The target is a RimI-like enzyme from Micromonosporaceae, annotated as an acetylase of ribosomal protein S18. The binding site combines aromatic side chains (Trp25, Trp49, Trp126, Trp152) with polar and charged ones (Asn48, Arg51, Glu79, Asp150, Glu151).

Target sequence: MPETVLRPAGATDGGVIARIQLEAWRATYGHLNPAMVEGLDLDKTSENWARAATGTTHRIRVAVSDGTVIGYAVSGPPESEEPEGTGVINAVYLLPSARGIGAGRLLVEDALAGLAASGCTACMLWVAEQNPHARGFYEHLGFRYDGGRDEWRGLPIVRYRRPLAAERPLAPL

The binder is a nanobody, numbered sequentially along its chain, with binding loops CDR1, CDR2 and CDR3.

Starting binder: QVQLQESGGGLVQPGGSLRLSCAASGTIFGINGMGWYRQAPGKERELVASIFGKKRIKYAESVEGRFTISRDNVKNTLYLQMNSLKPEDTAMYYCRDGIFFSWGQGTQVTVSS

All structures and binding changes here are computed predictions, not observations. Each step mutates the baseline, the best binder so far.

## Step 1

Q: Should p.Thr27Ile + p.Gly30Thr bind worse than the starting baseline?

A: No, it is predicted to bind better, and becomes the baseline. Both CDR1 residues make only light contact: Ile27 with target Thr45, and Thr30 with Trp25 and Trp152. Binder Phe29 now rests against target Trp25, so the pair may help by repositioning the loop.

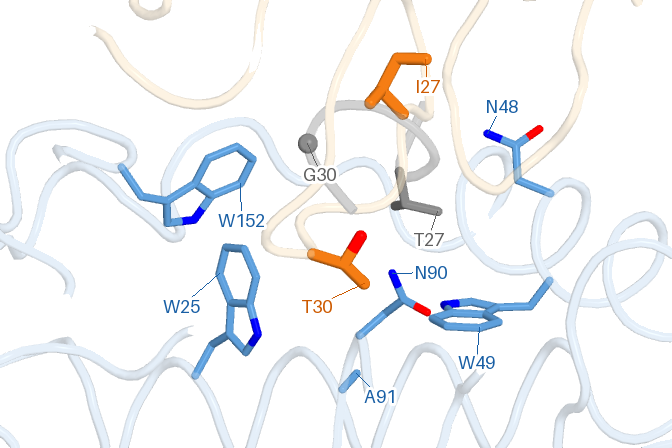
Mutations p.Thr27Ile + p.Gly30Thr near Trp25, Trp49 and Trp152, with old side chains gray (overlaid on the new pose), new ones orange and target residues blue. Only one of the repeated predictions is pictured each time, with dashes for its possible hydrogen bonds; the text counts only contacts that most of the models share.

## Step 2

Q: With p.Ile28Leu + p.Ser102Arg, would binding suffer?

A: Yes, predicted binding suffers. In CDR1, Leu28 gains packing against target Trp49, but CDR3's Arg102 puts a positive charge beside target Arg51. Repulsion may contribute, as may a lost hydrogen bond from binder Arg56 to target Arg149's backbone.

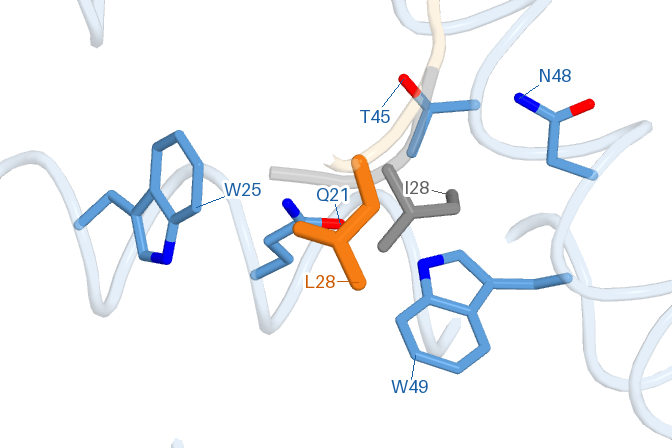
Mutation p.Ile28Leu near target Asn48 and Trp49.

## Step 3

Q: Does p.Phe29Ser + p.Lys58Glu damage the interface?

A: No, predicted binding holds, and the baseline stays. Ser29 keeps contact with target Trp25 and adds a hydrogen bond to Tyr72. In CDR2, Glu58 replaces a lysine lying against target Glu81, bringing like charges together. Gain and cost may cancel.

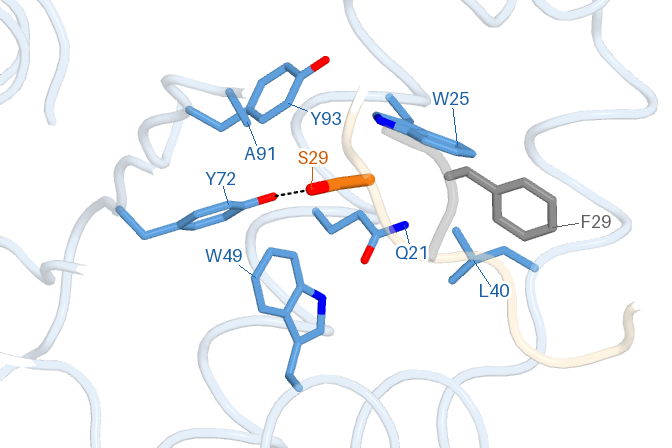
Mutation p.Phe29Ser near target Gln21, Trp25 and Tyr72.

## Step 4

Q: Is binding compromised by p.Arg56Asn + p.Phe100Leu?

A: No, it is predicted to stay intact, leaving the baseline unchanged. CDR2's Asn56 trades a salt bridge with target Asp150 for hydrogen bonding and removes a positive charge near Arg159, plausibly an even exchange. CDR3's smaller Leu100 keeps target Trp49 but loses Asn48 and Ala52.

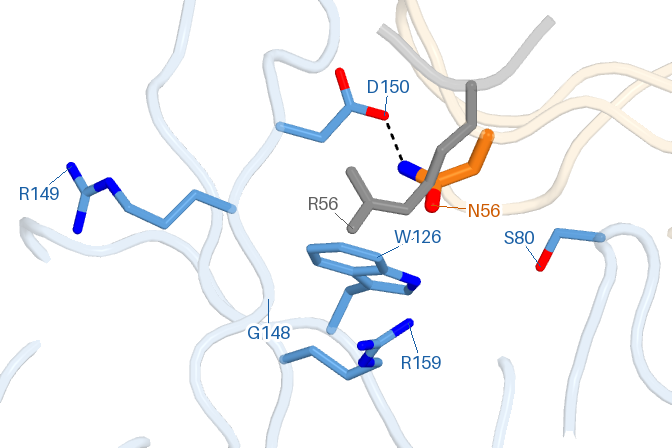
Mutation p.Arg56Asn near target Trp126, Asp150 and Arg159.

## Step 5

Q: Should p.Asn32Ser + p.Gly33Arg bind worse than the baseline?

A: No, the prediction is about the same, and neither is kept. In CDR1, Ser32 loosens its contact with target Glu79, while Arg33 hydrogen-bonds to it. Losses elsewhere, including binder Phe100's packing on target Trp49, may offset that gain.

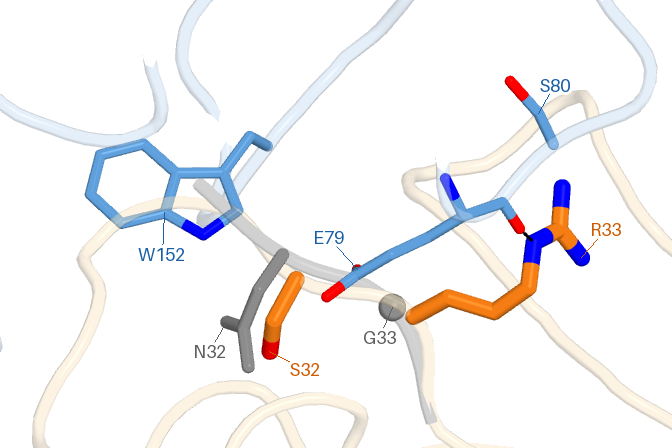
Mutations p.Asn32Ser + p.Gly33Arg near target Glu79 and Ser80.

## Step 6

Q: Would binding suffer under p.Ile31Trp + p.Gly53Arg?

A: Yes, predicted binding suffers badly. In the baseline, CDR1's Ile31 lies against target Trp126 and Trp152, and CDR2's Gly53 grazes Asp150 and Glu151. Either larger residue could crowd the interface, but the variant has no reliable modelled position to inspect.

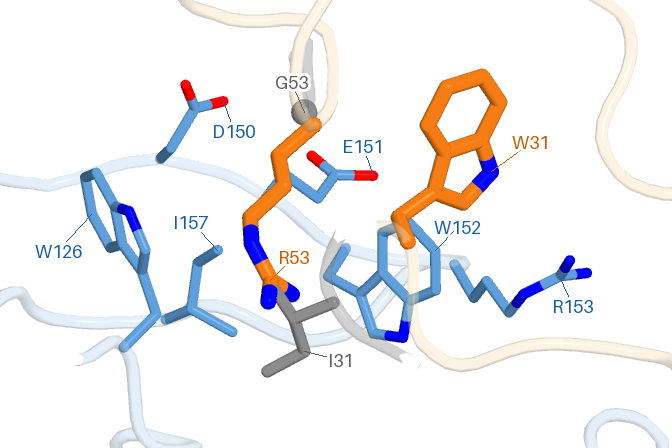
Mutations p.Ile31Trp + p.Gly53Arg, overlaid on the baseline pose, near target Trp126, Asp150 and Trp152.

## Step 7

Q: Does p.Thr30Ser + p.Gly33Pro harm the interface?

A: Yes, binding is expected to fall sharply, with no dependable placement. Ser30 removes a methyl group near target Trp25 and Trp152. Proline, near target Glu79, restricts the backbone and lacks an amide hydrogen, so it may distort CDR1.

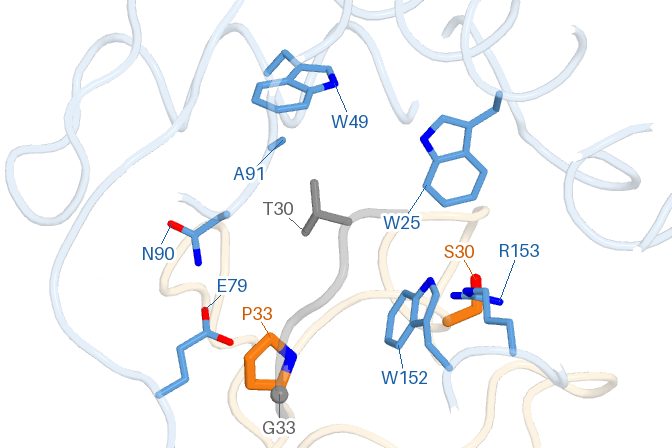
Mutations p.Thr30Ser + p.Gly33Pro, overlaid on the baseline pose, near target Trp25, Glu79 and Trp152.

## Step 8

Q: Does p.Ile31Leu + p.Gly53Lys compromise binding?

A: Yes, severely, by prediction, and the binder cannot be placed with confidence. Leucine keeps a similar hydrophobic bulk beside the target's tryptophans, casting suspicion on Lys53. Its charge should suit target Asp150 and Glu151, but there may be no room.

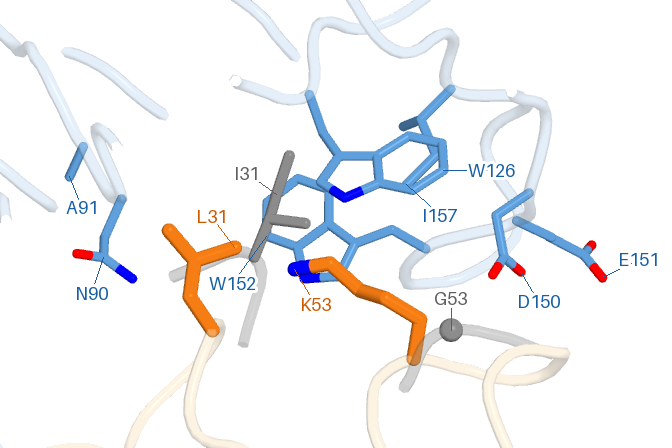
Mutations p.Ile31Leu + p.Gly53Lys near target Trp126, Asp150, Glu151 and Trp152.

## Step 9

Q: Should p.Ile31Val + p.Lys54His bind worse than the baseline?

A: Yes, far worse in the model, with an uncertain pose. Valine offers target Trp126 and Trp152 less surface. In CDR2, mostly neutral histidine is unlikely to preserve Lys54's salt bridge with target Glu151. Either loss could matter.

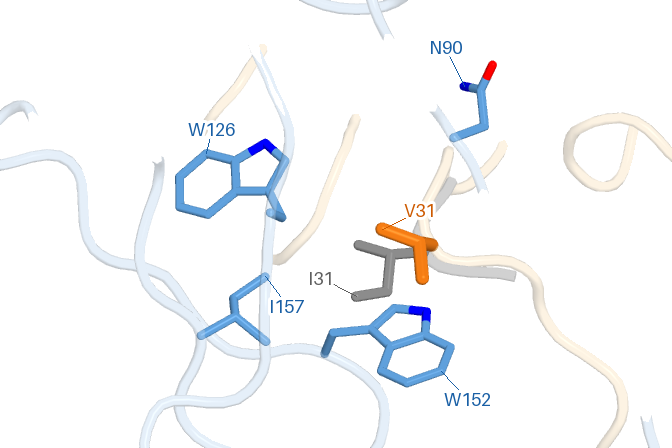
Mutation p.Ile31Val near target Trp126 and Trp152.

## Step 10

Q: If p.Ile28Trp + p.Ser102Trp is made, does binding suffer?

A: No, predicted binding holds steady, and the baseline stays. Trp28 only brushes target Trp152 and Arg153, while Trp102 lies against Asn48 and Arg51. Bulk seems tolerated at both positions, hinting that charge rather than size was the issue with Arg102.

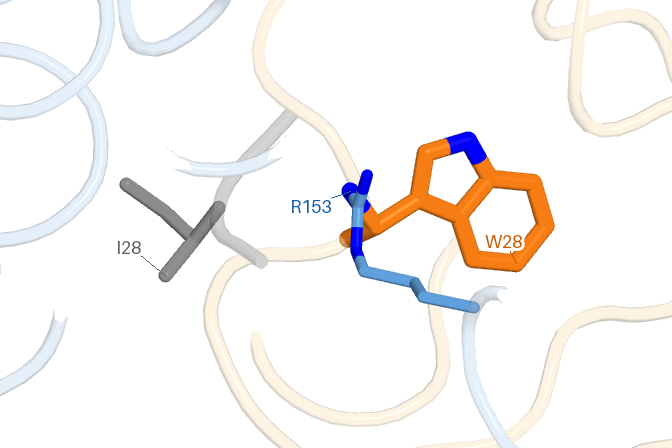
Mutation p.Ile28Trp near target Arg153, with the old binder overlaid on the new pose.

## Step 11

Q: Is the interface damaged by p.Phe52Trp + p.Lys58Met?

A: Yes, predicted binding drops steeply, and no convincing pose emerges. CDR2's Phe52 fits against target Trp126 and Ile157, where a larger ring may not. Met58 removes the positive charge near target Glu81, but step 3 tolerates even glutamate there, making Trp52 the likelier cause.

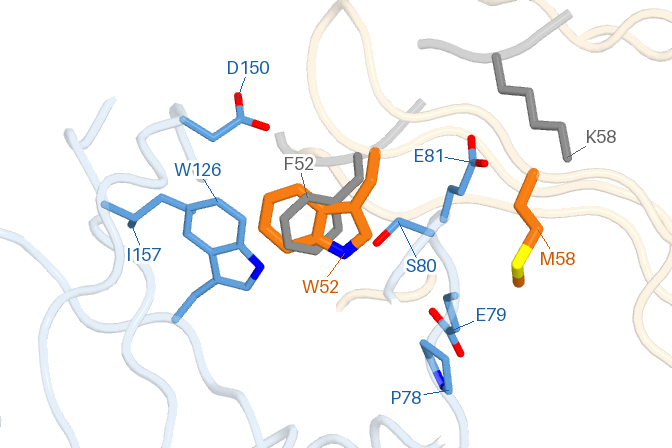
Mutations p.Phe52Trp + p.Lys58Met near target Glu81, Trp126 and Ile157.

## Step 12

Q: Is binding compromised with p.Gly53Asn + p.Gly98Gln?

A: Yes, the model finds it much weaker and cannot settle on a placement. Both mutations replace glycines, one beside target Asp150 and Glu151, the other in CDR3 beside His58 and Glu79. Either may need more space or backbone freedom than these side chains allow.

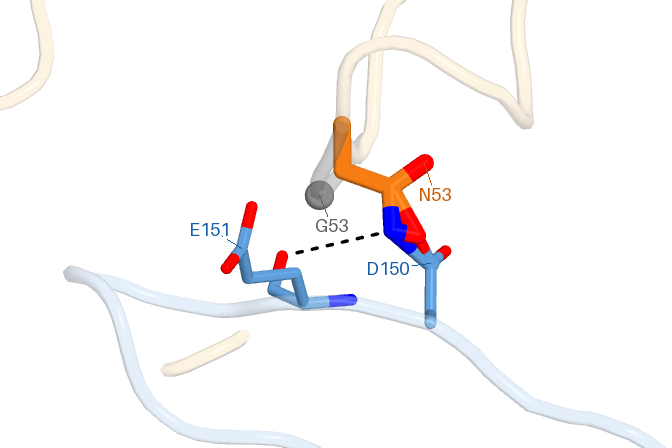
Mutation p.Gly53Asn near target Asp150 and Glu151.

## Step 13

Q: Should p.Ile31Leu + p.Phe100Leu bind worse than the baseline?

A: No, it is predicted to bind about equally, and is not kept. Leu31 retains target Trp126 and Trp152 and reaches Ile157, while Leu100 keeps only Asn48. Leucine's fit here points to Lys53 as the problem in step 8.

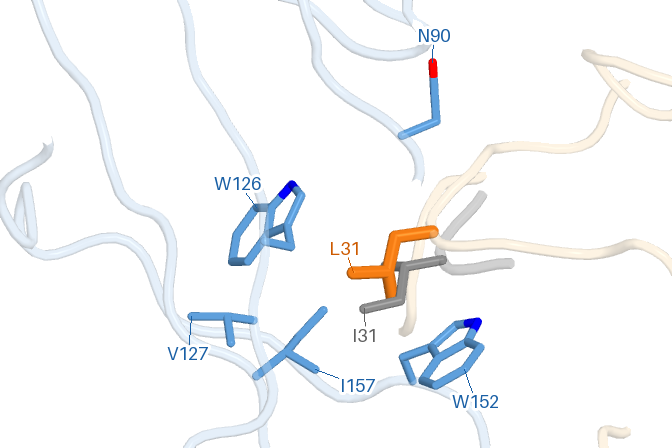
Mutation p.Ile31Leu near target Trp126, Trp152 and Ile157.

## Step 14

Q: Would p.Gly33Ser + p.Gly98Ser weaken binding?

A: No, predicted binding improves, and this becomes the baseline. The glycines only skim target Glu79, whereas both serines hydrogen-bond to it. Small hydroxyl side chains can meet a carboxylate with little crowding, a plausible reason for the gain. Binder Ile31 also gains a backbone hydrogen bond to target Asn90.

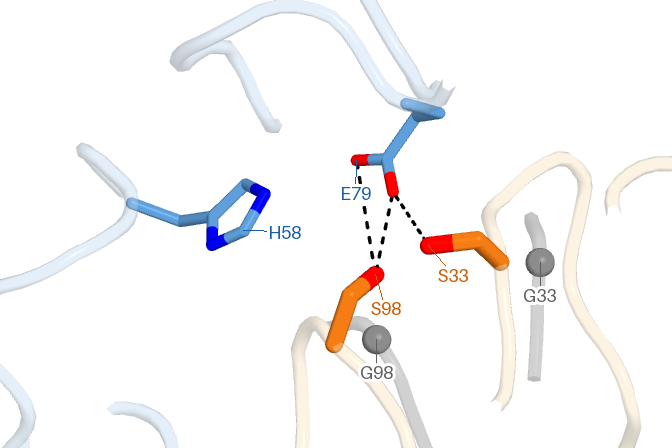
Mutations p.Gly33Ser + p.Gly98Ser near target His58 and Glu79.

## Step 15

Q: Does p.Gly53Lys + p.Phe101Tyr damage the interface?

A: Yes, predicted binding suffers greatly, with no trustworthy pose. Tyr101 adds just a hydroxyl to a CDR3 ring that grazes target Arg51. Every variant replacing binder Gly53 has fared this way, so Lys53 is the stronger suspect, though never tested alone.

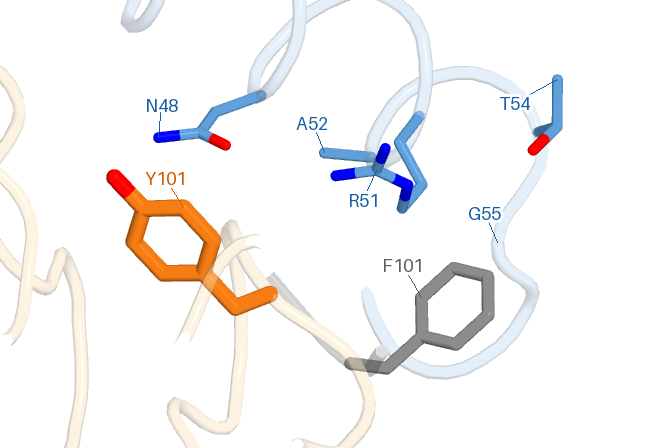
Mutation p.Phe101Tyr, overlaid on the baseline pose, near target Arg51 and Gly55.

## Step 16

Q: Does p.Ile31Tyr + p.Phe100Leu compromise binding?

A: No, it strengthens predicted binding and becomes the baseline. Tyr31 keeps target Trp126 and Trp152, reaches Ile157, and adds backbone-to-backbone hydrogen bonding with Asn90. Leu100 gives up target Trp49 and Ala52. Since Leu100 brings no gain in steps 4 and 13, tyrosine's aromatic packing is the likelier benefit, although the serines are now present too.

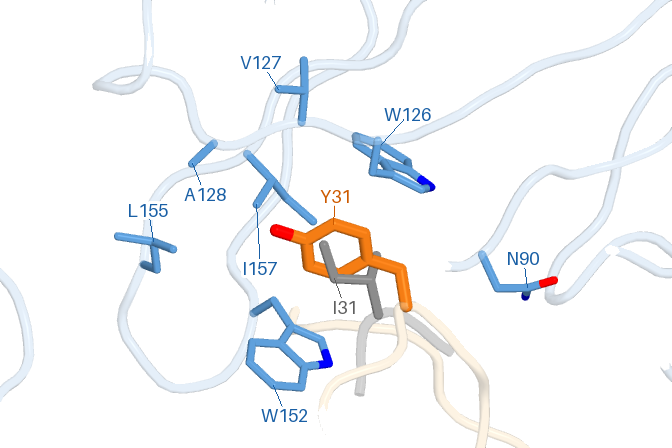
Mutation p.Ile31Tyr near target Asn90, Trp126, Trp152 and Ile157.

## Step 17

Q: Should p.Phe101Ser + p.Ser102Gly bind worse than the baseline?

A: No, the prediction is about level, so the baseline stays. Ser101 exchanges ring packing on target Gly55 for hydrogen bonds with Arg51 and Thr54, apparently an even trade. Gly102, like the serine before it, hardly contacts target Arg51.

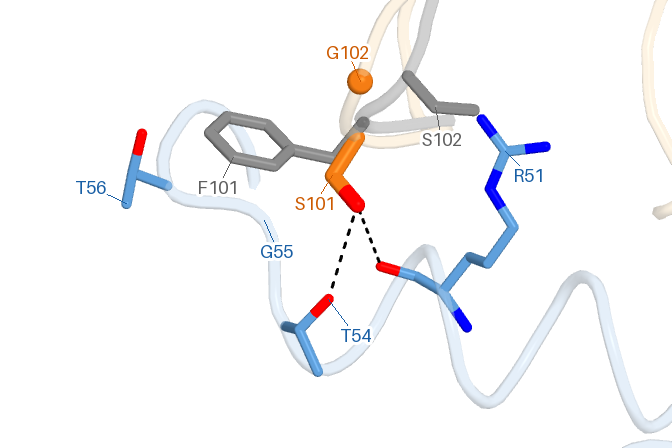
Mutations p.Phe101Ser + p.Ser102Gly near target Arg51, Thr54 and Gly55.

## What the predictions favor

The best design comes from step 16 and carries p.Thr27Ile + p.Gly30Thr + p.Ile31Tyr + p.Gly33Ser + p.Gly98Ser + p.Phe100Leu. It is predicted to bind far better than the starting binder, with a confidently modelled interface.

Final binder: QVQLQESGGGLVQPGGSLRLSCAASGIIFTYNSMGWYRQAPGKERELVASIFGKKRIKYAESVEGRFTISRDNVKNTLYLQMNSLKPEDTAMYYCRDSILFSWGQGTQVTVSS

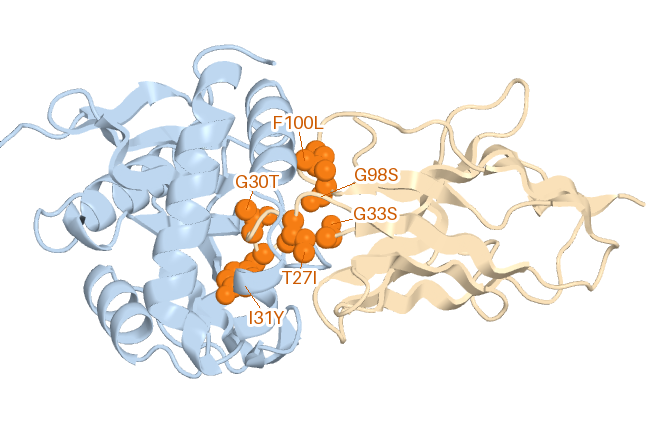
The final complex, with the target pale blue, the binder pale orange and side chains that differ from the start as orange spheres.

The predictions favor hydrophobic binder residues against target Trp126, Trp152 and Ile157, with tyrosine at 31 and phenylalanine at 52. They favor small hydrogen-bond donors at 33 and 98 facing target Glu79, and Ile27 with Thr30 in CDR1. Binder Lys54, which forms a salt bridge with target Glu151, seems worth keeping. Binder positions 29, 56 and 100 make contacts yet tolerate smaller residues in the pairs tried.

Because the mutations come in pairs, individual blame remains an inference. The clearest warning is against replacing binder Gly53. The predictions also argue against proline at 33, tryptophan at 52, and a positive charge at 102 beside target Arg51.